Mutating a minibinder against archaeal ribosomal protein eS17

The target is the small ribosomal subunit protein eS17, from Archaea.

Target sequence: MGKVRTRKVKTLAREILETYKDQISVSFEDNKRLVRSVLQGRFSKRLANRVAGYLTSLAKRTLDTQQQAEETKITEEQQSNVS

Starting minibinder sequence: SEEELEAELSGGILEAIKEAKSSSDMVDRLADFFEKMAKRVKSSGPRAKAIFRKHKAKALITVLKLLANEEDGEEVVFRFLDRLEEIREELESQ

The predicted pose of the binder on its target:
């Protein structure tokens, strides 16, 4: 009952991410609003929520990569300025 | 050139939508177009592949909007998603 929708959930989320990457956030509620807007009520609420969940997971991975890069840069600057 | 690729992708999407006789026909035409383009882009560099993925994603969003009020729209979209996954696999195969 739930296994087939996992593949379609991932496919939808990846395509939404590709199109709306500047609007994707780490907030599930924000991403849920975006996904509902994109899907325009055609799919079940349960499926839309799962798409939003996977999309949020992808967004958090992207942010973690950015934060790691920023932390590395900050550490290098701190090392340069240690008094 | 990347500009020529952008124009060719945009034009192919528009043509598929304009020539379609039904929602099923529209997604079949779009999928066939992207399958053909994937075979050409497969041997191209990462920027061409990125442009291809961008337009493929936009096409799905366009299909979702066009089918918003269709009772069978979900079934048509799910069939299109199956085709898009096949096209992704084709683009990424060696």

All structures and binding effects described here are computer predictions, not laboratory measurements.

The first mutant changes binder Ala57 to Leu and Leu67 to Ala. Predicted binding is greatly reduced. In the parent, Ala57 on helix 3 rests against target Glu15 and Glu18, while Leu67 only grazes target Arg42. Leucine may crowd a tight spot, but the mutant has no reliable placement to inspect, and either mutation could be responsible.

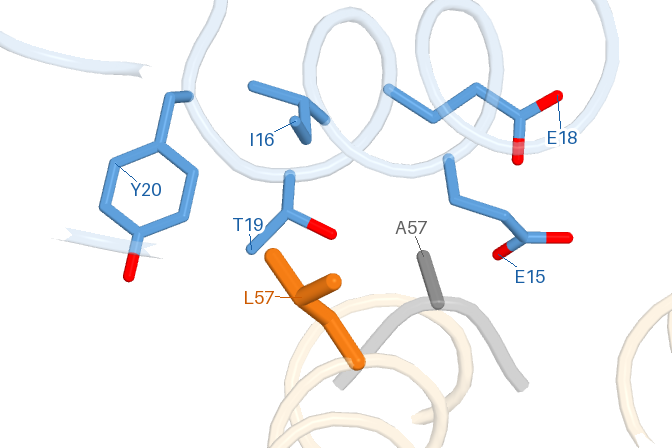
Ala57 to Leu near target Glu15, Glu18 and Thr19, with the old side chain gray, the new one orange and target residues blue. Throughout, dashed lines are the polar contacts of just the one model drawn; the text counts only contacts that most of the models share.

Next, Lys65 to Ile is paired with Leu81 to Ile, and the modelled interaction gets much weaker. Lys65 lies at the fringe of the interface, whereas Leu81 on helix 4 sits against target Thr11 and Leu12. Isoleucine branches closer to the backbone and may fit there less well, though the model cannot settle on a complex to show it.

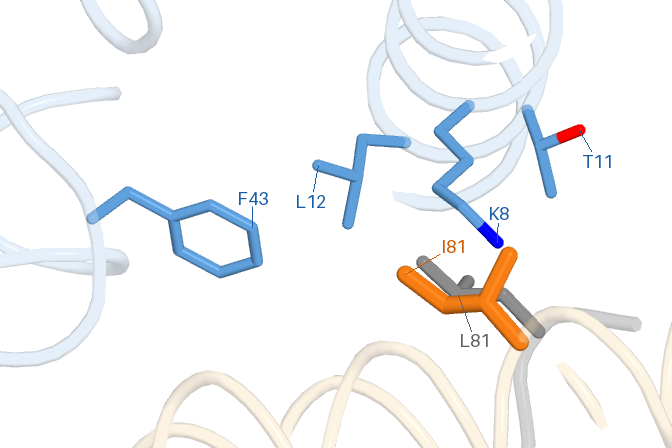
Leu81 to Ile beside target Lys8, Thr11, Leu12 and Phe43.

With Ile61 to Tyr and Leu64 to Phe, the binder is predicted to bind worse. The parent's Ile61 meets target Thr19 and Tyr20, and its Leu64 meets target Leu39 and Phe43. The mutant's position is uncertain, but aromatic rings at both sites may be too bulky for this largely nonpolar surface.

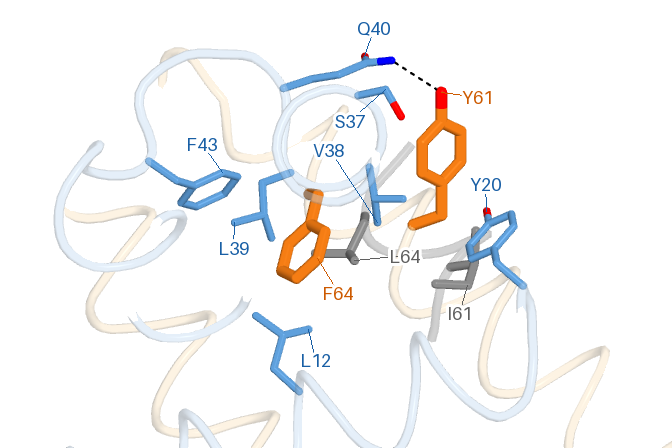
Ile61 to Tyr and Leu64 to Phe among target Leu12, Tyr20, Val38, Leu39 and Phe43.

Combining Ala68 to Lys with Phe78 to Glu leaves predicted binding about the same. Lys68 keeps alanine's contact with target Gln40, and its backbone hydrogen bonds to target Arg42. Glu78 gives up the ring's contacts with target Phe43 and Leu47 and forms a salt bridge with target Lys8, which binder Asp82 releases. Gains and losses may cancel, and the starting design remains the parent.

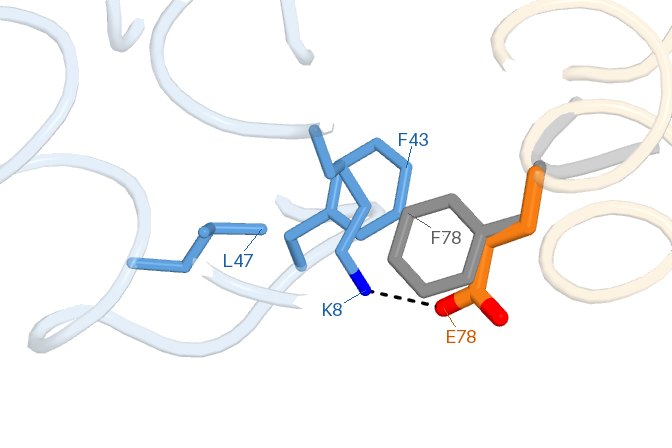
Phe78 to Glu with target Lys8, Phe43 and Leu47.

Ile61 to Met comes next, on its own. Predicted binding is improved. Methionine retains the contacts with target Thr19 and Tyr20 and also reaches Glu15 and Ile16. Its long, flexible side chain probably follows this face of the target helix better than isoleucine can. This mutant becomes the parent.

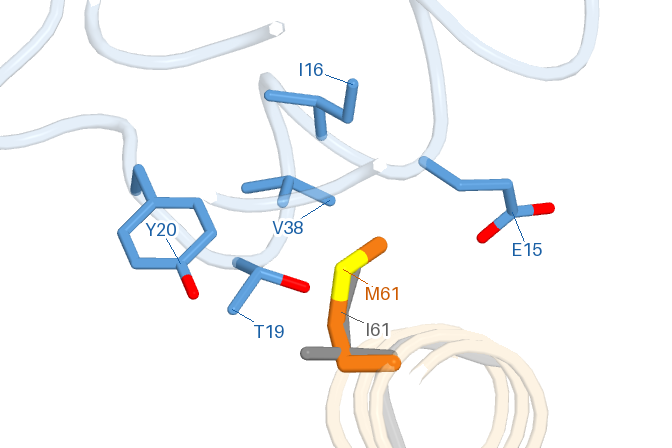
Ile61 to Met among target Glu15, Ile16, Thr19, Tyr20 and Val38.

When Lys54 to Arg and Leu64 to Thr are added, the modelled interaction gets stronger. Position 54 only brushes target Glu18 before and after, and the smaller Thr64 still meets target Leu39 and Phe43. Elsewhere, binder Leu60 reaches target Leu12 and binder Glu74 hydrogen bonds to the backbone of target Ser44, while binder Phe78 leaves target Phe43. The binder may be settling differently, though neither mutation can be credited alone. Both are carried forward.

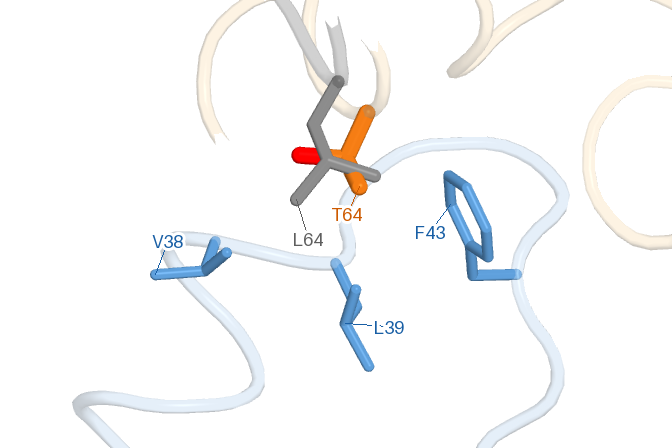
Leu64 to Thr facing target Val38, Leu39 and Phe43.

The mutant with Met61 to Pro and Asp82 to Gly is predicted to bind far worse. It removes both the methionine lying along the target helix and the salt bridge to target Lys8. No dependable complex emerges. Proline and glycine both tend to destabilize helices, so the binder's own structure may suffer too.

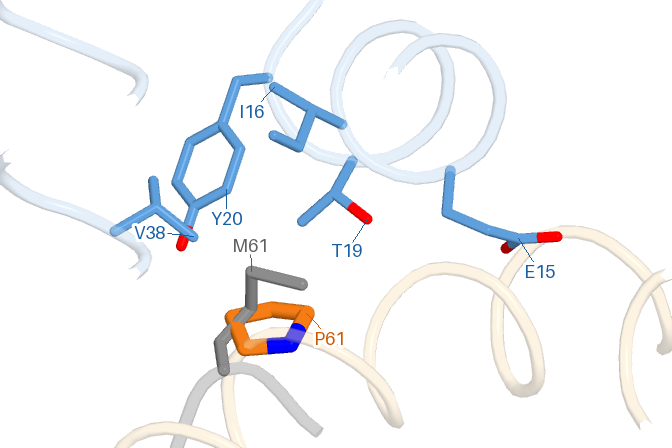
Met61 to Pro near target Glu15, Ile16, Thr19 and Tyr20.

Arg53 to Leu is then tested with Phe78 to Glu, and predicted binding is much weaker. In the parent, Arg53 has only a glancing contact with target Glu18, and Phe78 lies against target Lys8 and Leu47. Glu78 was tolerated earlier, so the different parent or the accompanying mutation probably matters. The modelled placement is too uncertain to say which.

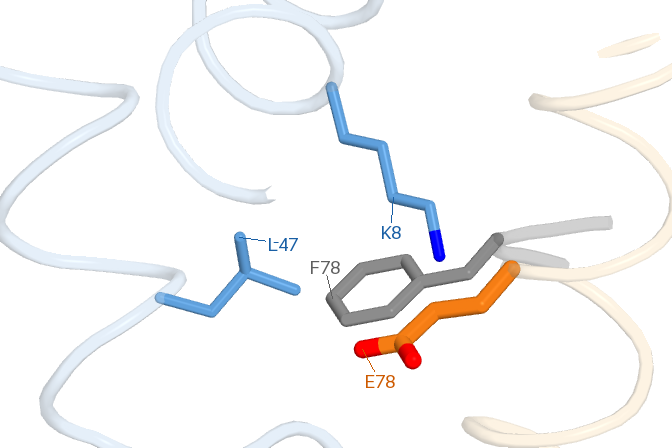
Phe78 to Glu beside target Lys8 and Leu47.

For Thr64 to Ile together with Ala68 to Gln, predicted binding is stronger. Isoleucine keeps threonine's branched shape but is larger and wholly nonpolar, and it adds target Val38 to the contacts with Leu39 and Phe43. Gln68 keeps the contact with target Gln40 and the backbone hydrogen bond with Arg42, and now reaches Phe43. Fuller coverage of this patch plausibly outweighs binder Leu60 losing target Leu12. The pair passes into the new parent.

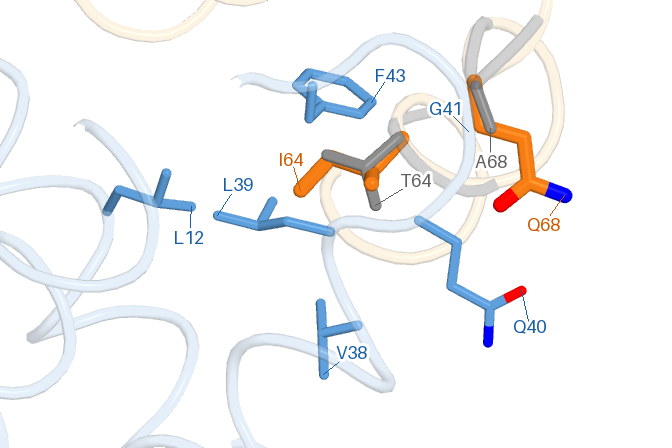
Thr64 to Ile and Ala68 to Gln around target Val38, Leu39, Gln40 and Phe43.

Changing Leu60 to Lys reduces predicted binding sharply. Like leucine, the lysine touches target Glu15, and it even forms a salt bridge with it. However, binder Lys56 loses its own bridge to Glu15, binder Ala57 loses contact with that residue, and binder Ile64 leaves target Val38. The new charge seems only to replace an existing pairing while disturbing the fit nearby.

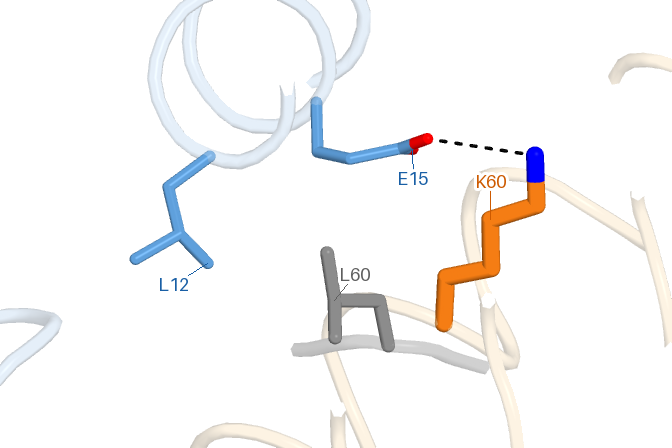
Leu60 to Lys next to target Leu12 and Glu15.

A mutant carrying Phe78 to Glu and Glu89 to Lys gives a much weaker modelled interaction. Glu78 bridges to target Lys8 and touches Phe43 but no longer meets Leu47. Position 89, previously without a steady partner, now puts a positive charge near target Arg7. Binder Ile64 also loses target Val38 and Phe43. Repulsion and poorer packing could both contribute, despite new hydrogen bonds from the binder's backbone to target Arg42.

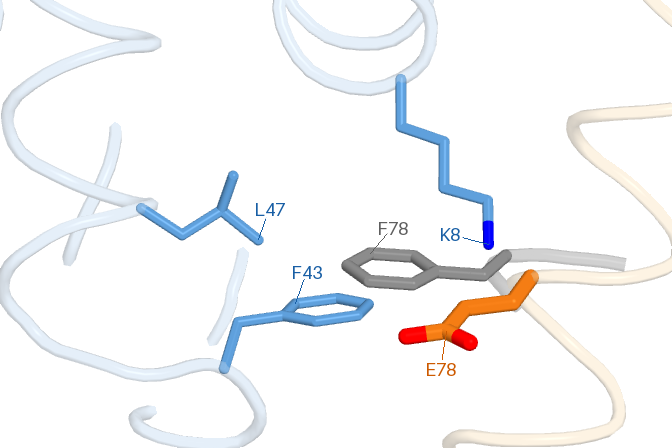
Phe78 to Glu among target Lys8, Phe43 and Leu47.

After Glu71 to Asp and Val77 to Asn, predicted binding is greatly reduced. Position 71, in a loop, stays marginal to target Arg42. Asn77 still touches target Phe43, but offers a polar amide where valine offered hydrocarbon, probably a poorer match for the ring. The binder also shifts on the target, and its Gln68 loses contact with target Gln40 and Phe43.

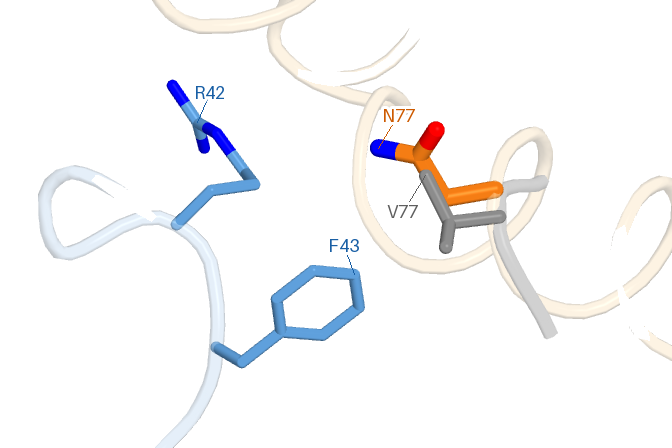
Val77 to Asn near target Arg42 and Phe43.

With the single mutation Arg88 to Trp, the binder is predicted to bind worse. Arg88 sits close to target Arg14, so replacing it should relieve repulsion. Yet tryptophan finds no lasting partner, and binder Ala57 loses contact with target Glu15. The contacts do not clearly explain this result.

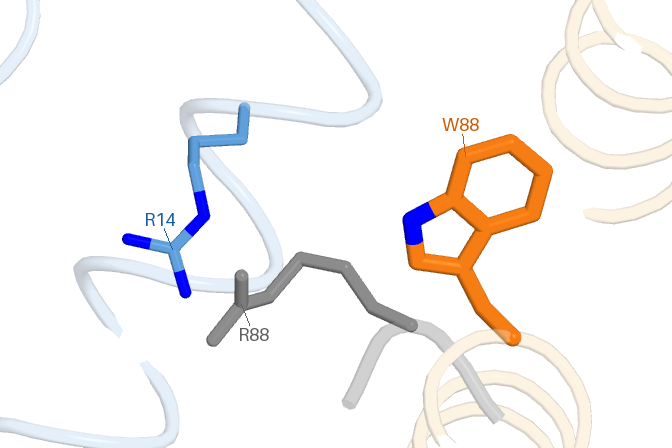
Arg88 to Trp opposite target Arg14.

Ala57 to Arg is combined with Ile64 to Leu, and predicted binding is weaker. Arg57 extends to target Thr19 and forms a salt bridge with Glu15, but binder Lys56 again loses its bridge, and binder Met61 loses target Thr19 and Tyr20. Leu64 trades target Val38 for Leu12. The long arginine may intrude on its neighbours, although the leucine could also be responsible.

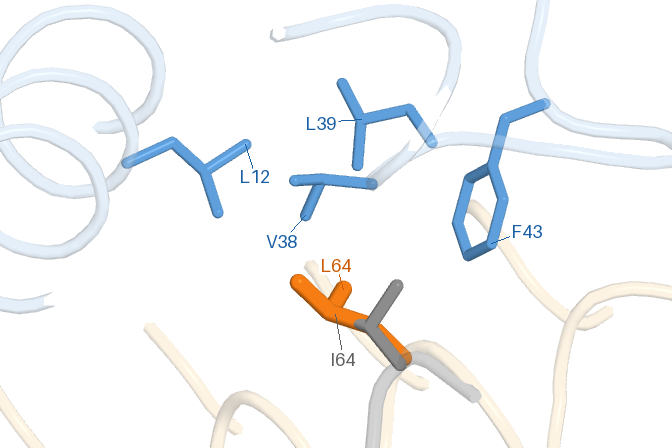
Ile64 to Leu among target Leu12, Val38, Leu39 and Phe43.

Introducing Arg54 to His and Leu60 to Arg makes the modelled interaction far weaker. The parent's Arg54 is peripheral, while its Leu60 lies against target Glu15. The mutant cannot be placed with any certainty. The result echoes Lys60 and suggests that a positive charge suits this site poorly, though His54 is not tested separately.

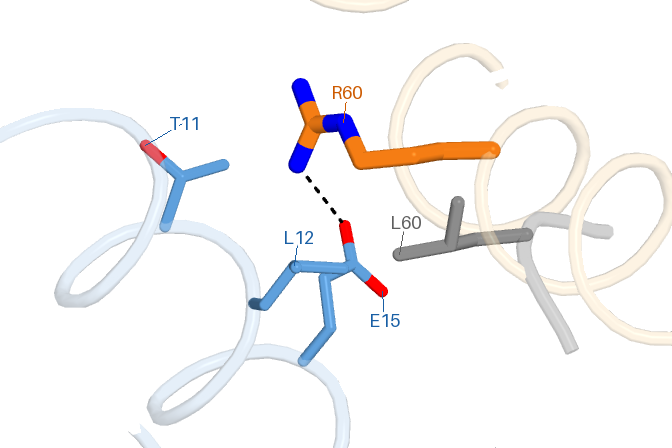
Leu60 to Arg near target Thr11, Leu12 and Glu15.

Lys58 to Arg leaves predicted binding essentially unchanged. Both side chains are positive and only skim target Thr19, so the interface probably senses little difference. The parent keeps its lysine.

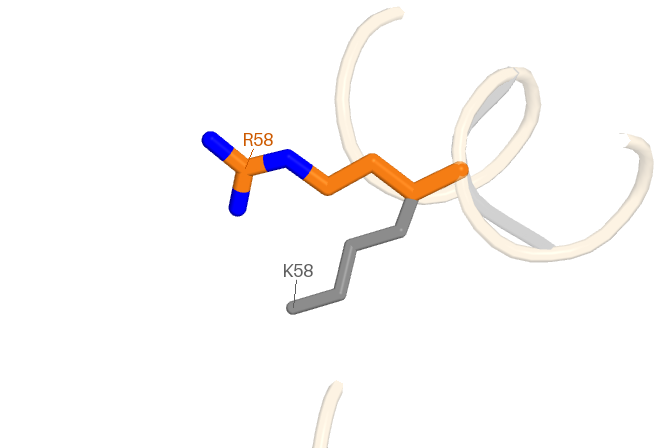
Lys58 to Arg, with no target residue close enough to be drawn.

With Glu70 to Arg, the binder is predicted to bind about as well as the parent. This loop position makes scant contact with target Arg42 with either charge, which may explain the indifference. A salt bridge appears between binder Glu89 and target Arg7 without evident benefit, and the mutation is not kept.

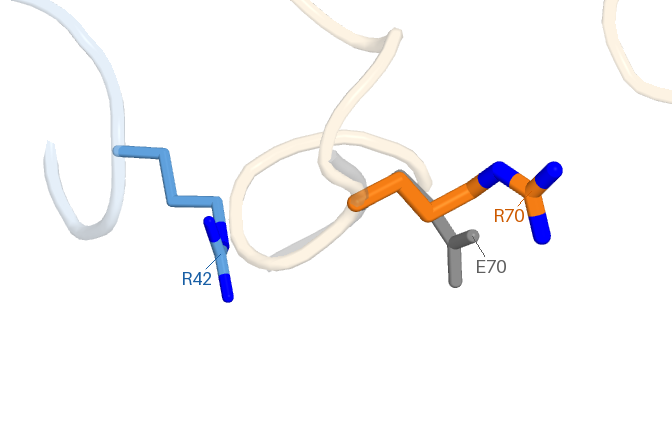
Glu70 to Arg near target Arg42.

The best design overall carries Lys54 to Arg, Ile61 to Met, Leu64 to Ile and Ala68 to Gln. It is predicted to bind far better than the starting design, and its interface is modelled with confidence.

Final minibinder sequence: SEEELEAELSGGILEAIKEAKSSSDMVDRLADFFEKMAKRVKSSGPRAKAIFRRHKAKALMTVIKLLQNEEDGEEVVFRFLDRLEEIREELESQ

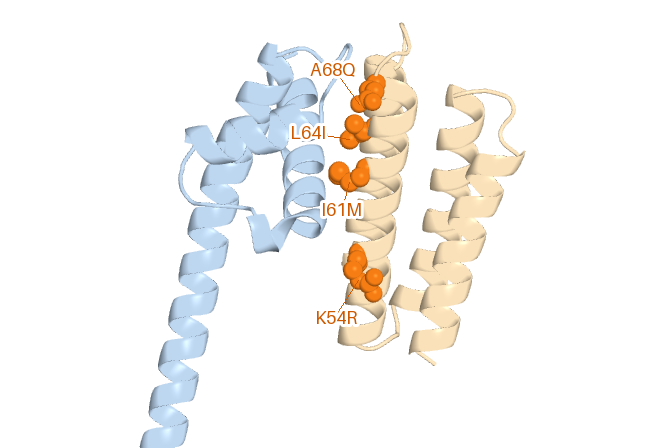
The final complex, with the target pale blue, the binder pale orange and side chains that differ from the start as orange spheres.

The predictions favor a binder that covers this target's nonpolar surface with well-fitted side chains from helices 3 and 4. The clearest case is flexible Met61 against target Glu15, Ile16, Thr19 and Tyr20. Position 64 appears to suit a side chain branched near the backbone, with isoleucine reaching target Val38, Leu39 and Phe43, and Gln68 extends that coverage to Gln40. Both arrive in the same mutant, so their separate worth is unknown. The best design also keeps small Ala57 and nonpolar Leu60 against target Glu15, with Val77, Phe78 and Leu81 facing target Phe43, Leu47 and Leu12 respectively. Around these, binder Lys56, Asp82 and Glu85 pair with target Glu15, Lys8 and Arg14, and binder Glu74 hydrogen bonds to the backbone of target Ser44.

The predictions argue against a positive charge at binder position 60 and tryptophan at 88. On the less certain evidence of paired mutations, they also disfavor large residues at 57, aromatic rings at 61 and 64, polar residues at 77, usually glutamate at 78, and proline or glycine within the contacting helices. Positions 58 and 70 tolerate arginine without gain. Against this target, the improvements in predicted binding come with added close contacts, while none of the mutants whose new side chain forms a salt bridge surpasses its parent.